The target was a protein from Endopterygota annotated as an odorant-binding protein, possibly a single domain of it.

Target sequence: MSIVDENYESKCDDNGKNKLKICCQHCPSVILSPGAASHQSLEFELPFMRRKAETEDEKVEQIGHYWLVEDMYTFENVSFTKTVDNIKYLACADCEIGPIGYMDISTNKSYVALSRVMYKE

Its binding site combined a short helix, an exposed strand and neighboring loops, and the binder was a 119-residue nanobody.

Starting sequence: EVQLVESGGGLVQPGGSLTLSCAASGFSISSWYIAWYRQAPGKKRELVAGIMSDGSTRYMDSVKGRFTISRDNAKNSVYLQMNSLRAEDTAVYYCAAIHLTEGSLRTYWGQGTLVTVSS

Computed backbone of the complex, before any changes:
Amino acid sequence: MSIVDENYESKCDDNGKNKLKICCQHCPSVILSPGAASHQSLEFELPFMRRKAETEDEKVEQIGHYWLVEDMYTFENVSFTKTVDNIKYLACADCEIGPIGYMDISTNKSYVALSRVMYKE
Amino acid sequence: EVQLVESGGGLVQPGGSLTLSCAASGFSISSWYIAWYRQAPGKKRELVAGIMSDGSTRYMDSVKGRFTISRDNAKNSVYLQMNSLRAEDTAVYYCAAIHLTEGSLRTYWGQGTLVTVSS
Repeated sequence: MSIVDENYESKCDDNGKNKLKICCQHCPSVILSPGAASHQSLEFELPFMRRKAETEDEKVEQIGHYWLVEDMYTFENVSFTKTVDNIKYLACADCEIGPIGYMDISTNKSYVALSRVMYKE
Repeated sequence: EVQLVESGGGLVQPGGSLTLSCAASGFSISSWYIAWYRQAPGKKRELVAGIMSDGSTRYMDSVKGRFTISRDNAKNSVYLQMNSLRAEDTAVYYCAAIHLTEGSLRTYWGQGTLVTVSS
């Protein structure tokens, strides 16, 4: 349990959507506009952050809060890895650092970790 | 370079009609997802309508049956036909072009065109 888990509600509007722009932590890129994604509580293991072109690290982090993006065309800027076990990992397309989340190929829904992005007005 | 130029905005009375145009240059729209967004004062920008490269369309619920998105690949343009306009449709309308390349997706925006629905 972390203090960060208690902060997710403050990032949501009355409909559970992101109040603010969702941006890359490492460069100025905007990933999602305000209102583009819905909060979801679910548990998923993401590899530690790295540049997309680097070999995948075996270290993982369990993350329980995500922005659900129903349709990949909602993204303003995102890149995808190759599919592994029905999953594509997501990264910033400009700096290529990620994973910031994952896409489930069976549903074509994307999930961006609340803790792996920055929020701007 | 990728450019999108919206046109067709203006003042119209409730119940009226207006056609917005988005002319693209620097790329061919044939393989891109093109969408119209709108932003009213004090509100978040929201998807209005989108058209996929295969011609499939999607619309926000409040505009279904009133708005129609279409594309003309030969003219490199996308259109939004807006009928039965309401005051709540007043907003700046933006054309967006979304391109998926080699495992990445990037969105390009036009400058916007103002639509005012007022009696």

The target's helix presented Met72 and Tyr73, its strand ran from Asn77 to Phe80, and its loops supplied the acidic Asp71, Glu76 and Asp94. Numbering is sequential along each chain, and residues belong to the nanobody unless assigned to the target. All structures and binding changes were computed rather than measured. Each variant was compared with the incumbent, the best design up to that point.

## Variant 1: Ser53Pro/Glu102Asp

Neither Ser53 in CDR2 nor Glu102 in CDR3 touched the target consistently. When Ser53Pro/Glu102Asp was modeled, the complex was stabilized, and both mutations were carried forward. The new residues also lacked persistent contacts, so the interface offered no direct explanation.

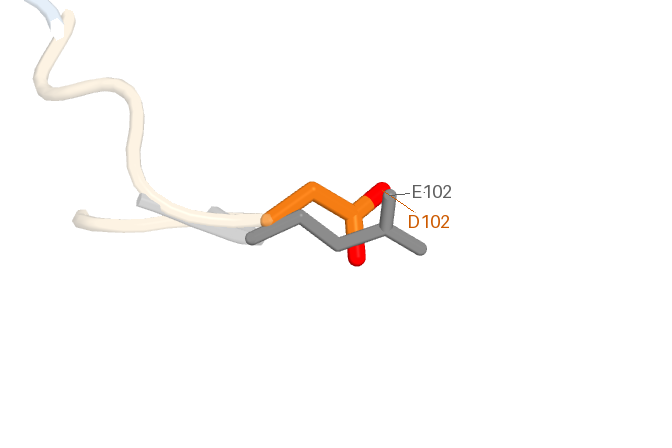
Glu102Asp, with the old side chain gray and the new one orange; target residues, blue in these close-ups, are too distant to appear here. Only one of the repeated predictions is pictured each time, with dashes for its possible hydrogen bonds; some don't hold up in repeat predictions, and the text doesn't count them.

## Variant 2: Met52Phe/Ile98Thr

Met52 in CDR2 and Ile98 in CDR3 both rested against target Tyr73. When Met52Phe/Ile98Thr was introduced into the incumbent, predicted binding was greatly weakened. No reliable bound arrangement emerged. A rigid phenyl ring may have crowded the tyrosine where flexible methionine had fitted, although Met52Phe was never tested alone.

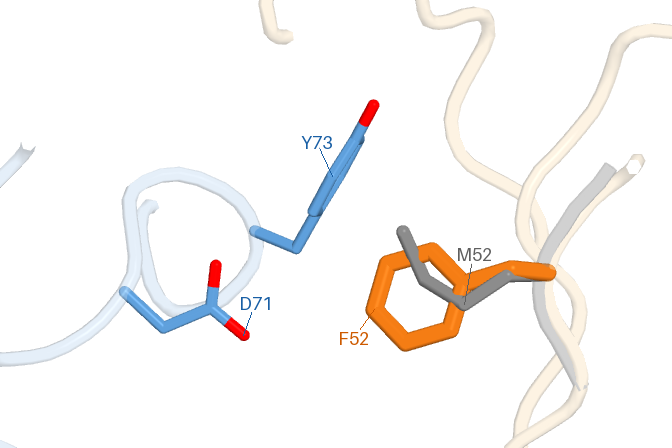
Met52Phe, superimposed on the earlier design's pose, with target Asp71 and Tyr73.

## Variant 3: Tyr33Val/Arg106His

Tyr33 in CDR1 lay against target Tyr73, while Arg106 in CDR3 formed a salt bridge with target Asp94. Next to the incumbent, Tyr33Val/Arg106His was predicted to bind far worse. Valine still reached the tyrosine, and histidine made a hydrogen bond in place of the salt bridge. A smaller packing surface, loss of the charge pair, or both could have been responsible.

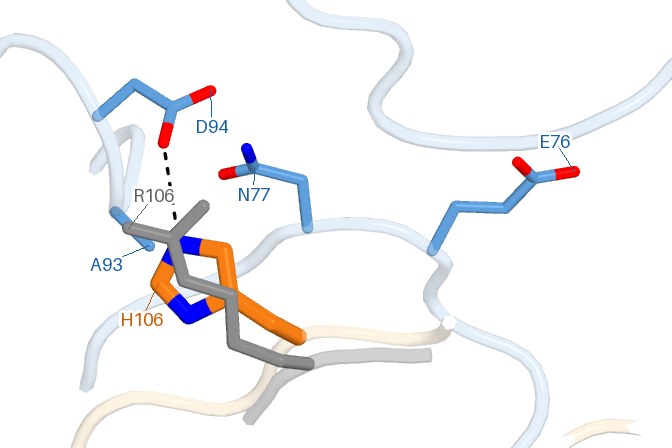
Arg106His with target Glu76, Asn77, Ala93 and Asp94.

## Variant 4: Tyr33Asn/Thr107Ser

Tyr33 contacted target Tyr73, and Thr107 in CDR3 hydrogen-bonded to the backbone of target Phe75 and Glu76 while packing against the latter. In summary, Tyr33Asn/Thr107Ser was a large predicted setback. The nanobody could not be placed with confidence. Both mutations removed nonpolar surface, a ring and a methyl group respectively, which may have loosened the fit.

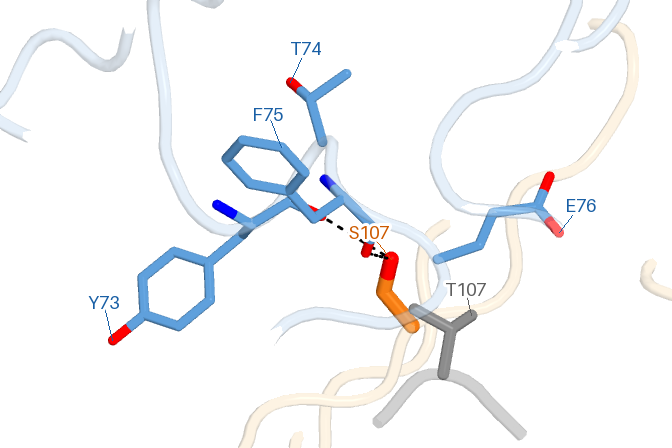
Thr107Ser with target Tyr73, Thr74, Phe75 and Glu76.

## Variant 5: Ile98Asp/Gly103Trp

Within CDR3, Ile98 touched target Tyr73, and the Gly103 backbone hydrogen-bonded to target Ser79 and Phe80. For Ile98Asp/Gly103Trp, the computed binding verdict was strongly unfavorable. The pose was too uncertain to assign contacts. Burying a carboxylate beside an aromatic ring and forcing an indole against the strand were both plausible penalties.

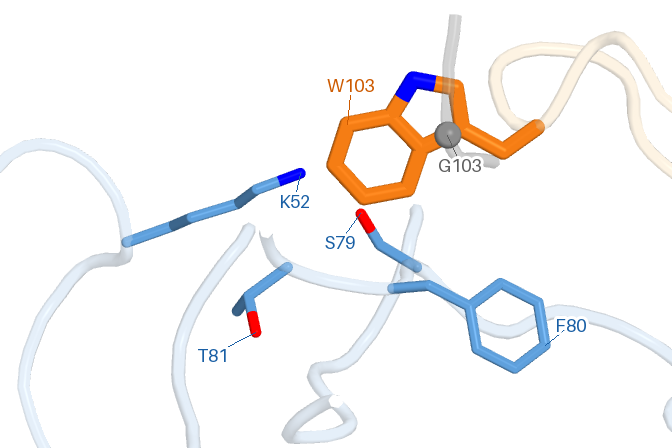
Gly103Trp, overlaid on the earlier design's pose, with target Lys52, Ser79, Phe80 and Thr81.

## Variant 6: Tyr33Gln

This mutation changed only Tyr33, the CDR1 partner of target Tyr73. When Tyr33Gln was modeled, the complex was severely destabilized, and its geometry became uncertain. Together with the valine and asparagine variants, this suggested that the position needed a broad aromatic face against the target's ring.

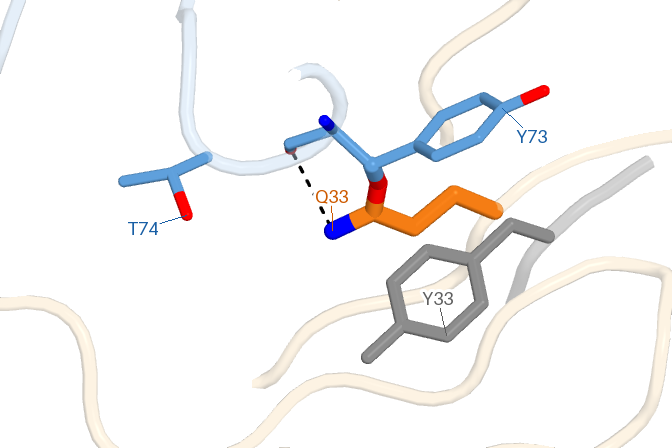
Tyr33Gln with target Tyr73 and Thr74.

## Variant 7: Ser28Thr/Ile98Thr

Ser28 in CDR1 had no lasting contact, whereas Ile98 leaned on target Tyr73. Introducing Ser28Thr/Ile98Thr left predicted binding essentially unchanged, and the incumbent was retained. Thr98 only grazed target Tyr73 and Phe75. Pro53 gained contact with target Tyr73, framework Lys44 exchanged a salt bridge to target Asp13 for packing against target Leu20, and Thr107 lost its hydrogen bond to target Phe75. These shifts may have offset one another.

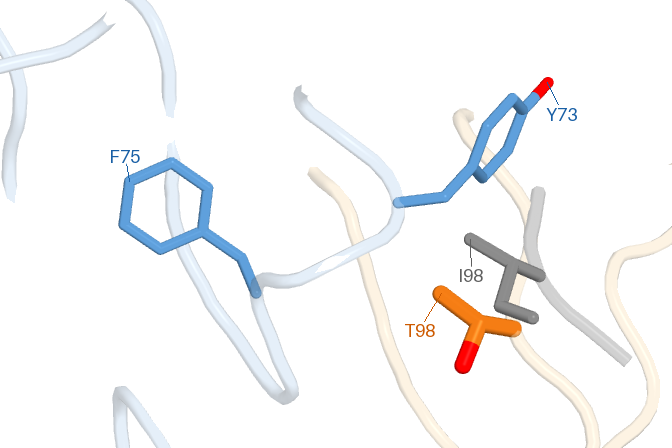
Ile98Thr with target Tyr73 and Phe75.

## Variant 8: Gly103Glu

Gly103 engaged target Ser79 and Phe80 through its backbone. Compared with the incumbent, Gly103Glu was predicted to bind better, and it was adopted. Glu103 kept the main-chain bond to target Phe80 but not the bond to target Ser79. Ser104 now packed against that serine, and Leu100 against target Tyr73. Since the glutamate formed no salt bridge, the benefit may have come from how CDR3 settled on the site.

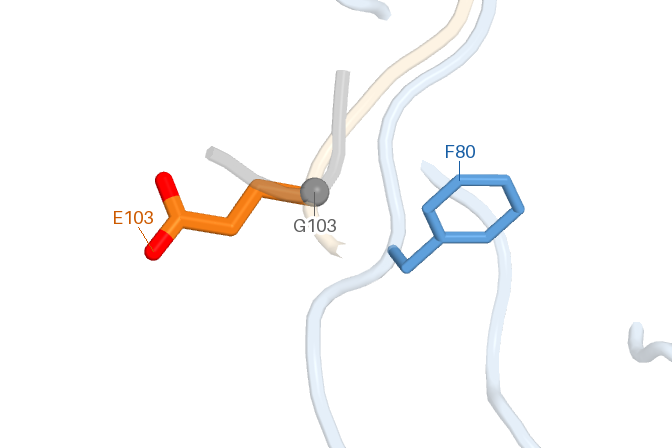
Gly103Glu with target Phe80.

## Variant 9: Arg58Gln/Thr107Ile

Arg58 in CDR2 formed a salt bridge with target Asp71, and Thr107 packed against target Glu76 and hydrogen-bonded to its backbone. Overall, Arg58Gln/Thr107Ile was a major computed setback. No dependable pose was obtained. Glutamine lacked the positive charge and isoleucine the hydroxyl, so either could have removed a polar anchor.

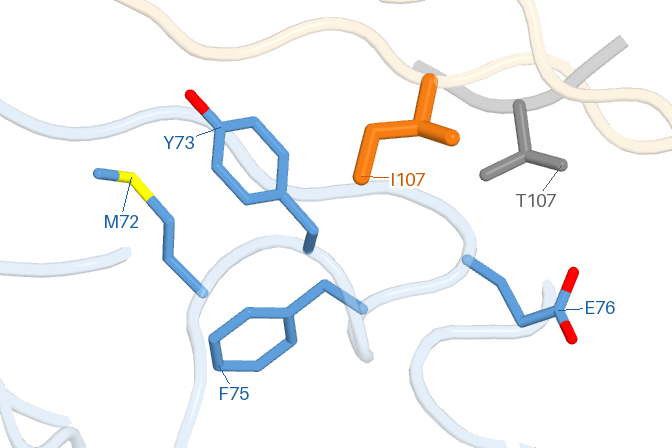
Thr107Ile with target Met72, Tyr73, Phe75 and Glu76.

## Variant 10: Thr101Gly

Thr101 in CDR3 only brushed target Phe80. For Thr101Gly, the predicted binding verdict was unfavorable. Glycine kept that marginal contact, and the Glu103 backbone gained a hydrogen bond to target Ser79, so the contacts did not explain the loss. A more flexible loop may have been costlier to order.

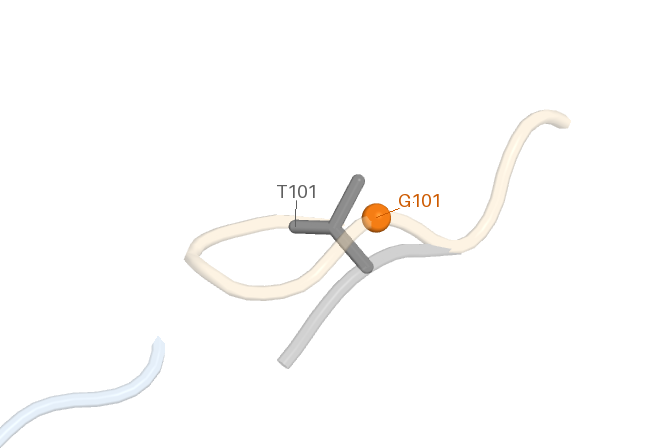
Thr101Gly, with no target residue near enough to draw.

## Variant 11: Thr107Pro

Thr107 held the backbone of target Glu76 through both its main chain and its hydroxyl. When Thr107Pro was modeled, the complex was strongly destabilized. No trustworthy placement remained. Proline, which has neither an amide hydrogen nor a hydroxyl, probably disrupted the pairing at the approach to the target's strand.

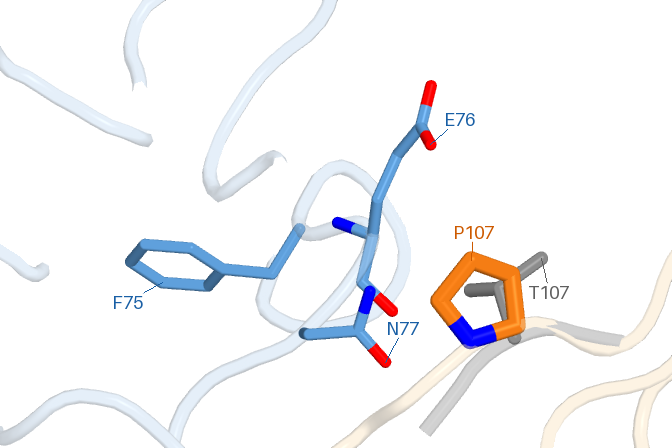
Thr107Pro, placed on the earlier design's pose, with target Phe75, Glu76 and Asn77.

## Variant 12: Arg106Lys

Besides its salt bridge to target Asp94, Arg106 lay against target Ala93 and hydrogen-bonded to its backbone. When Arg106Lys was introduced, predicted binding was essentially unchanged, and the incumbent stayed. Lysine preserved the packing and salt bridge without the hydrogen bond, suggesting that a long, positive side chain mattered most.

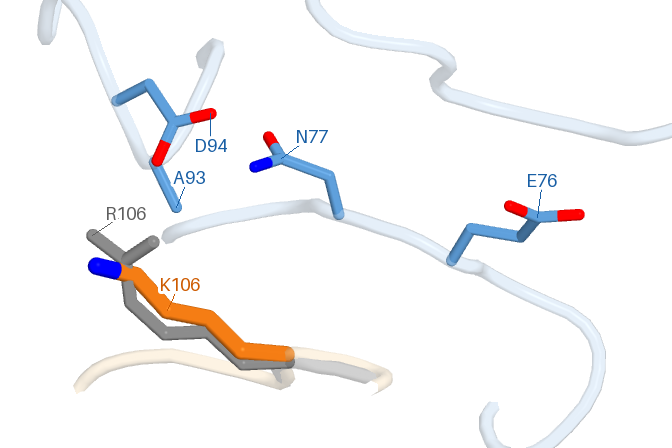
Arg106Lys with target Glu76, Asn77, Ala93 and Asp94.

## Variant 13: Ile98Thr

Ile98, still against target Tyr73, was now mutated alone. Next to the incumbent, Ile98Thr was predicted to bind better, and it was carried forward. Threonine maintained the packing, and the Thr107 backbone gained a hydrogen bond to target Asn77. The smaller branched side chain may have let CDR3 sit closer. Any such effect apparently depended on context, since the neutral variant 7 had included Ser28Thr and lacked Glu103.

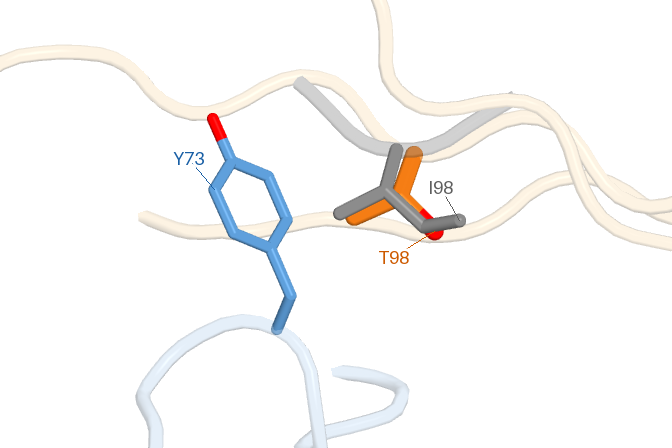
Ile98Thr with target Tyr73.

## Variant 14: Ser104Val/Leu105Tyr

Ser104 touched target Ser79, while Leu105 nestled among target Met72, Tyr73 and Phe75 and paired its backbone with target Val78. In sum, Ser104Val/Leu105Tyr was a large predicted setback. Val104 contacted target Ser79 and Ala93. Tyr105 kept the backbone bond but now packed against target Met72, Val78 and Phe80. Thr98 lost contact with target Tyr73, as did Leu100 with target Phe80. Tyrosine may have been too large for the leucine's niche, although valine could also have contributed.

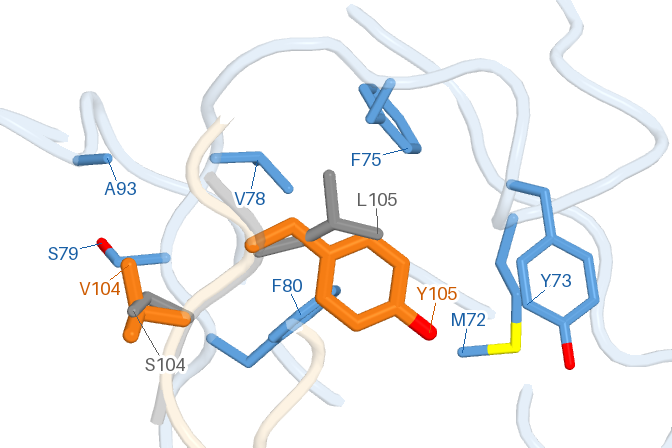
Ser104Val/Leu105Tyr with target Met72, Tyr73, Phe75, Val78, Ser79, Phe80 and Ala93.

## Variant 15: His99Tyr

His99 in CDR3 made no sustained contact with the target. For His99Tyr, the computed binding verdict was unfavorable. Tyrosine made none either, and a new contact between Lys44 and target Gly35 did not account for the decline.

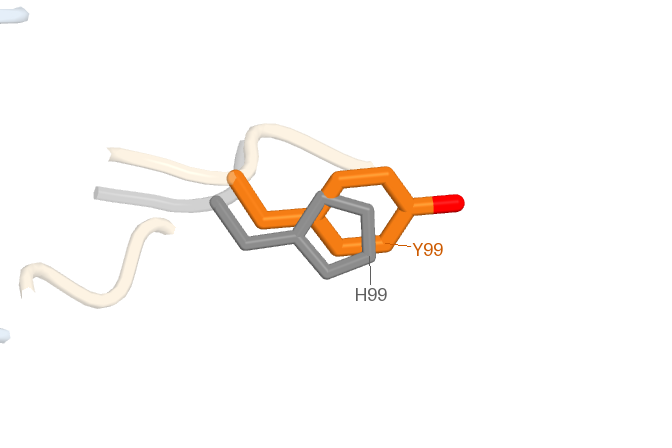
His99Tyr, with no target residue close enough to show.

## Variant 16: Arg106Lys/Thr107Ser

Arg106 engaged target Ala93 and Asp94, and Thr107 engaged target Glu76 and Asn77. When Arg106Lys/Thr107Ser was modeled, the complex was destabilized. Lysine again kept the salt bridge but lost the hydrogen bond to target Ala93. Ser107 retained main-chain pairing with target Glu76, turned its hydroxyl to the backbone of target Phe75 and lost the bond to target Asn77. Framework Arg45 gained a hydrogen bond to target Ser33. The earlier neutrality of Arg106Lys pointed to the serine or the combination, perhaps because threonine's methyl group helped orient this segment.

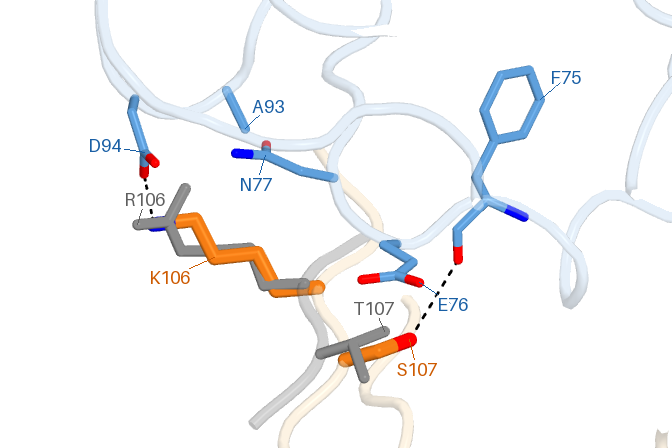
Arg106Lys/Thr107Ser with target Phe75, Glu76, Asn77, Ala93 and Asp94.

## The resulting design and the target's preferences

The best design carried Ser53Pro/Ile98Thr/Glu102Asp/Gly103Glu and was predicted to bind far better than the starting nanobody, with a confidently modeled interface.

Final sequence: EVQLVESGGGLVQPGGSLTLSCAASGFSISSWYIAWYRQAPGKKRELVAGIMPDGSTRYMDSVKGRFTISRDNAKNSVYLQMNSLRAEDTAVYYCAATHLTDESLRTYWGQGTLVTVSS

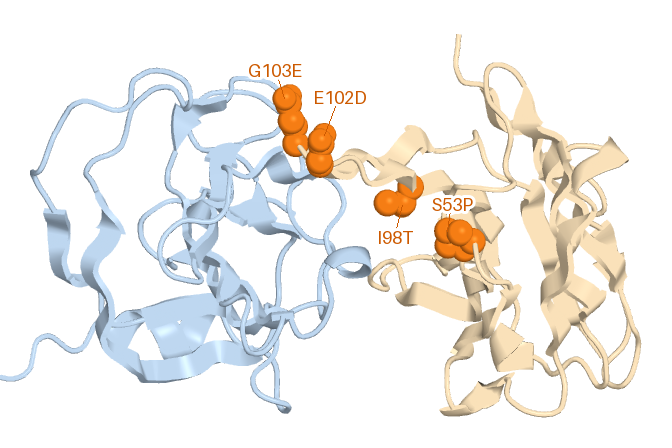
The final complex, with the target pale blue, the nanobody pale orange and side chains that differ from the start as orange spheres.

The predictions favored surrounding target Tyr73 with an aromatic Tyr33, a flexible Met52, a compact Thr98 and the aliphatic Leu100 and Leu105. They also favored a CDR3 running along the target's strand, with the backbones of Glu103, Leu105 and Thr107 paired to target Phe80, Val78 and Glu76, respectively. Around this core, Arg45, Arg58 and Arg106 matched the charges of target Glu76, Asp71 and Asp94, and lysine served about equally at 106 as a single mutation.

The clearest changes to avoid were glutamine at 33 and proline at 107, followed by glycine at 101 and tyrosine at 99, despite their sparse contacts. Paired mutations argued more tentatively against aromatic rings at 52, 103 or 105, an acid at 98, loss of positive charge at 58 or 106, and other replacements for Thr107.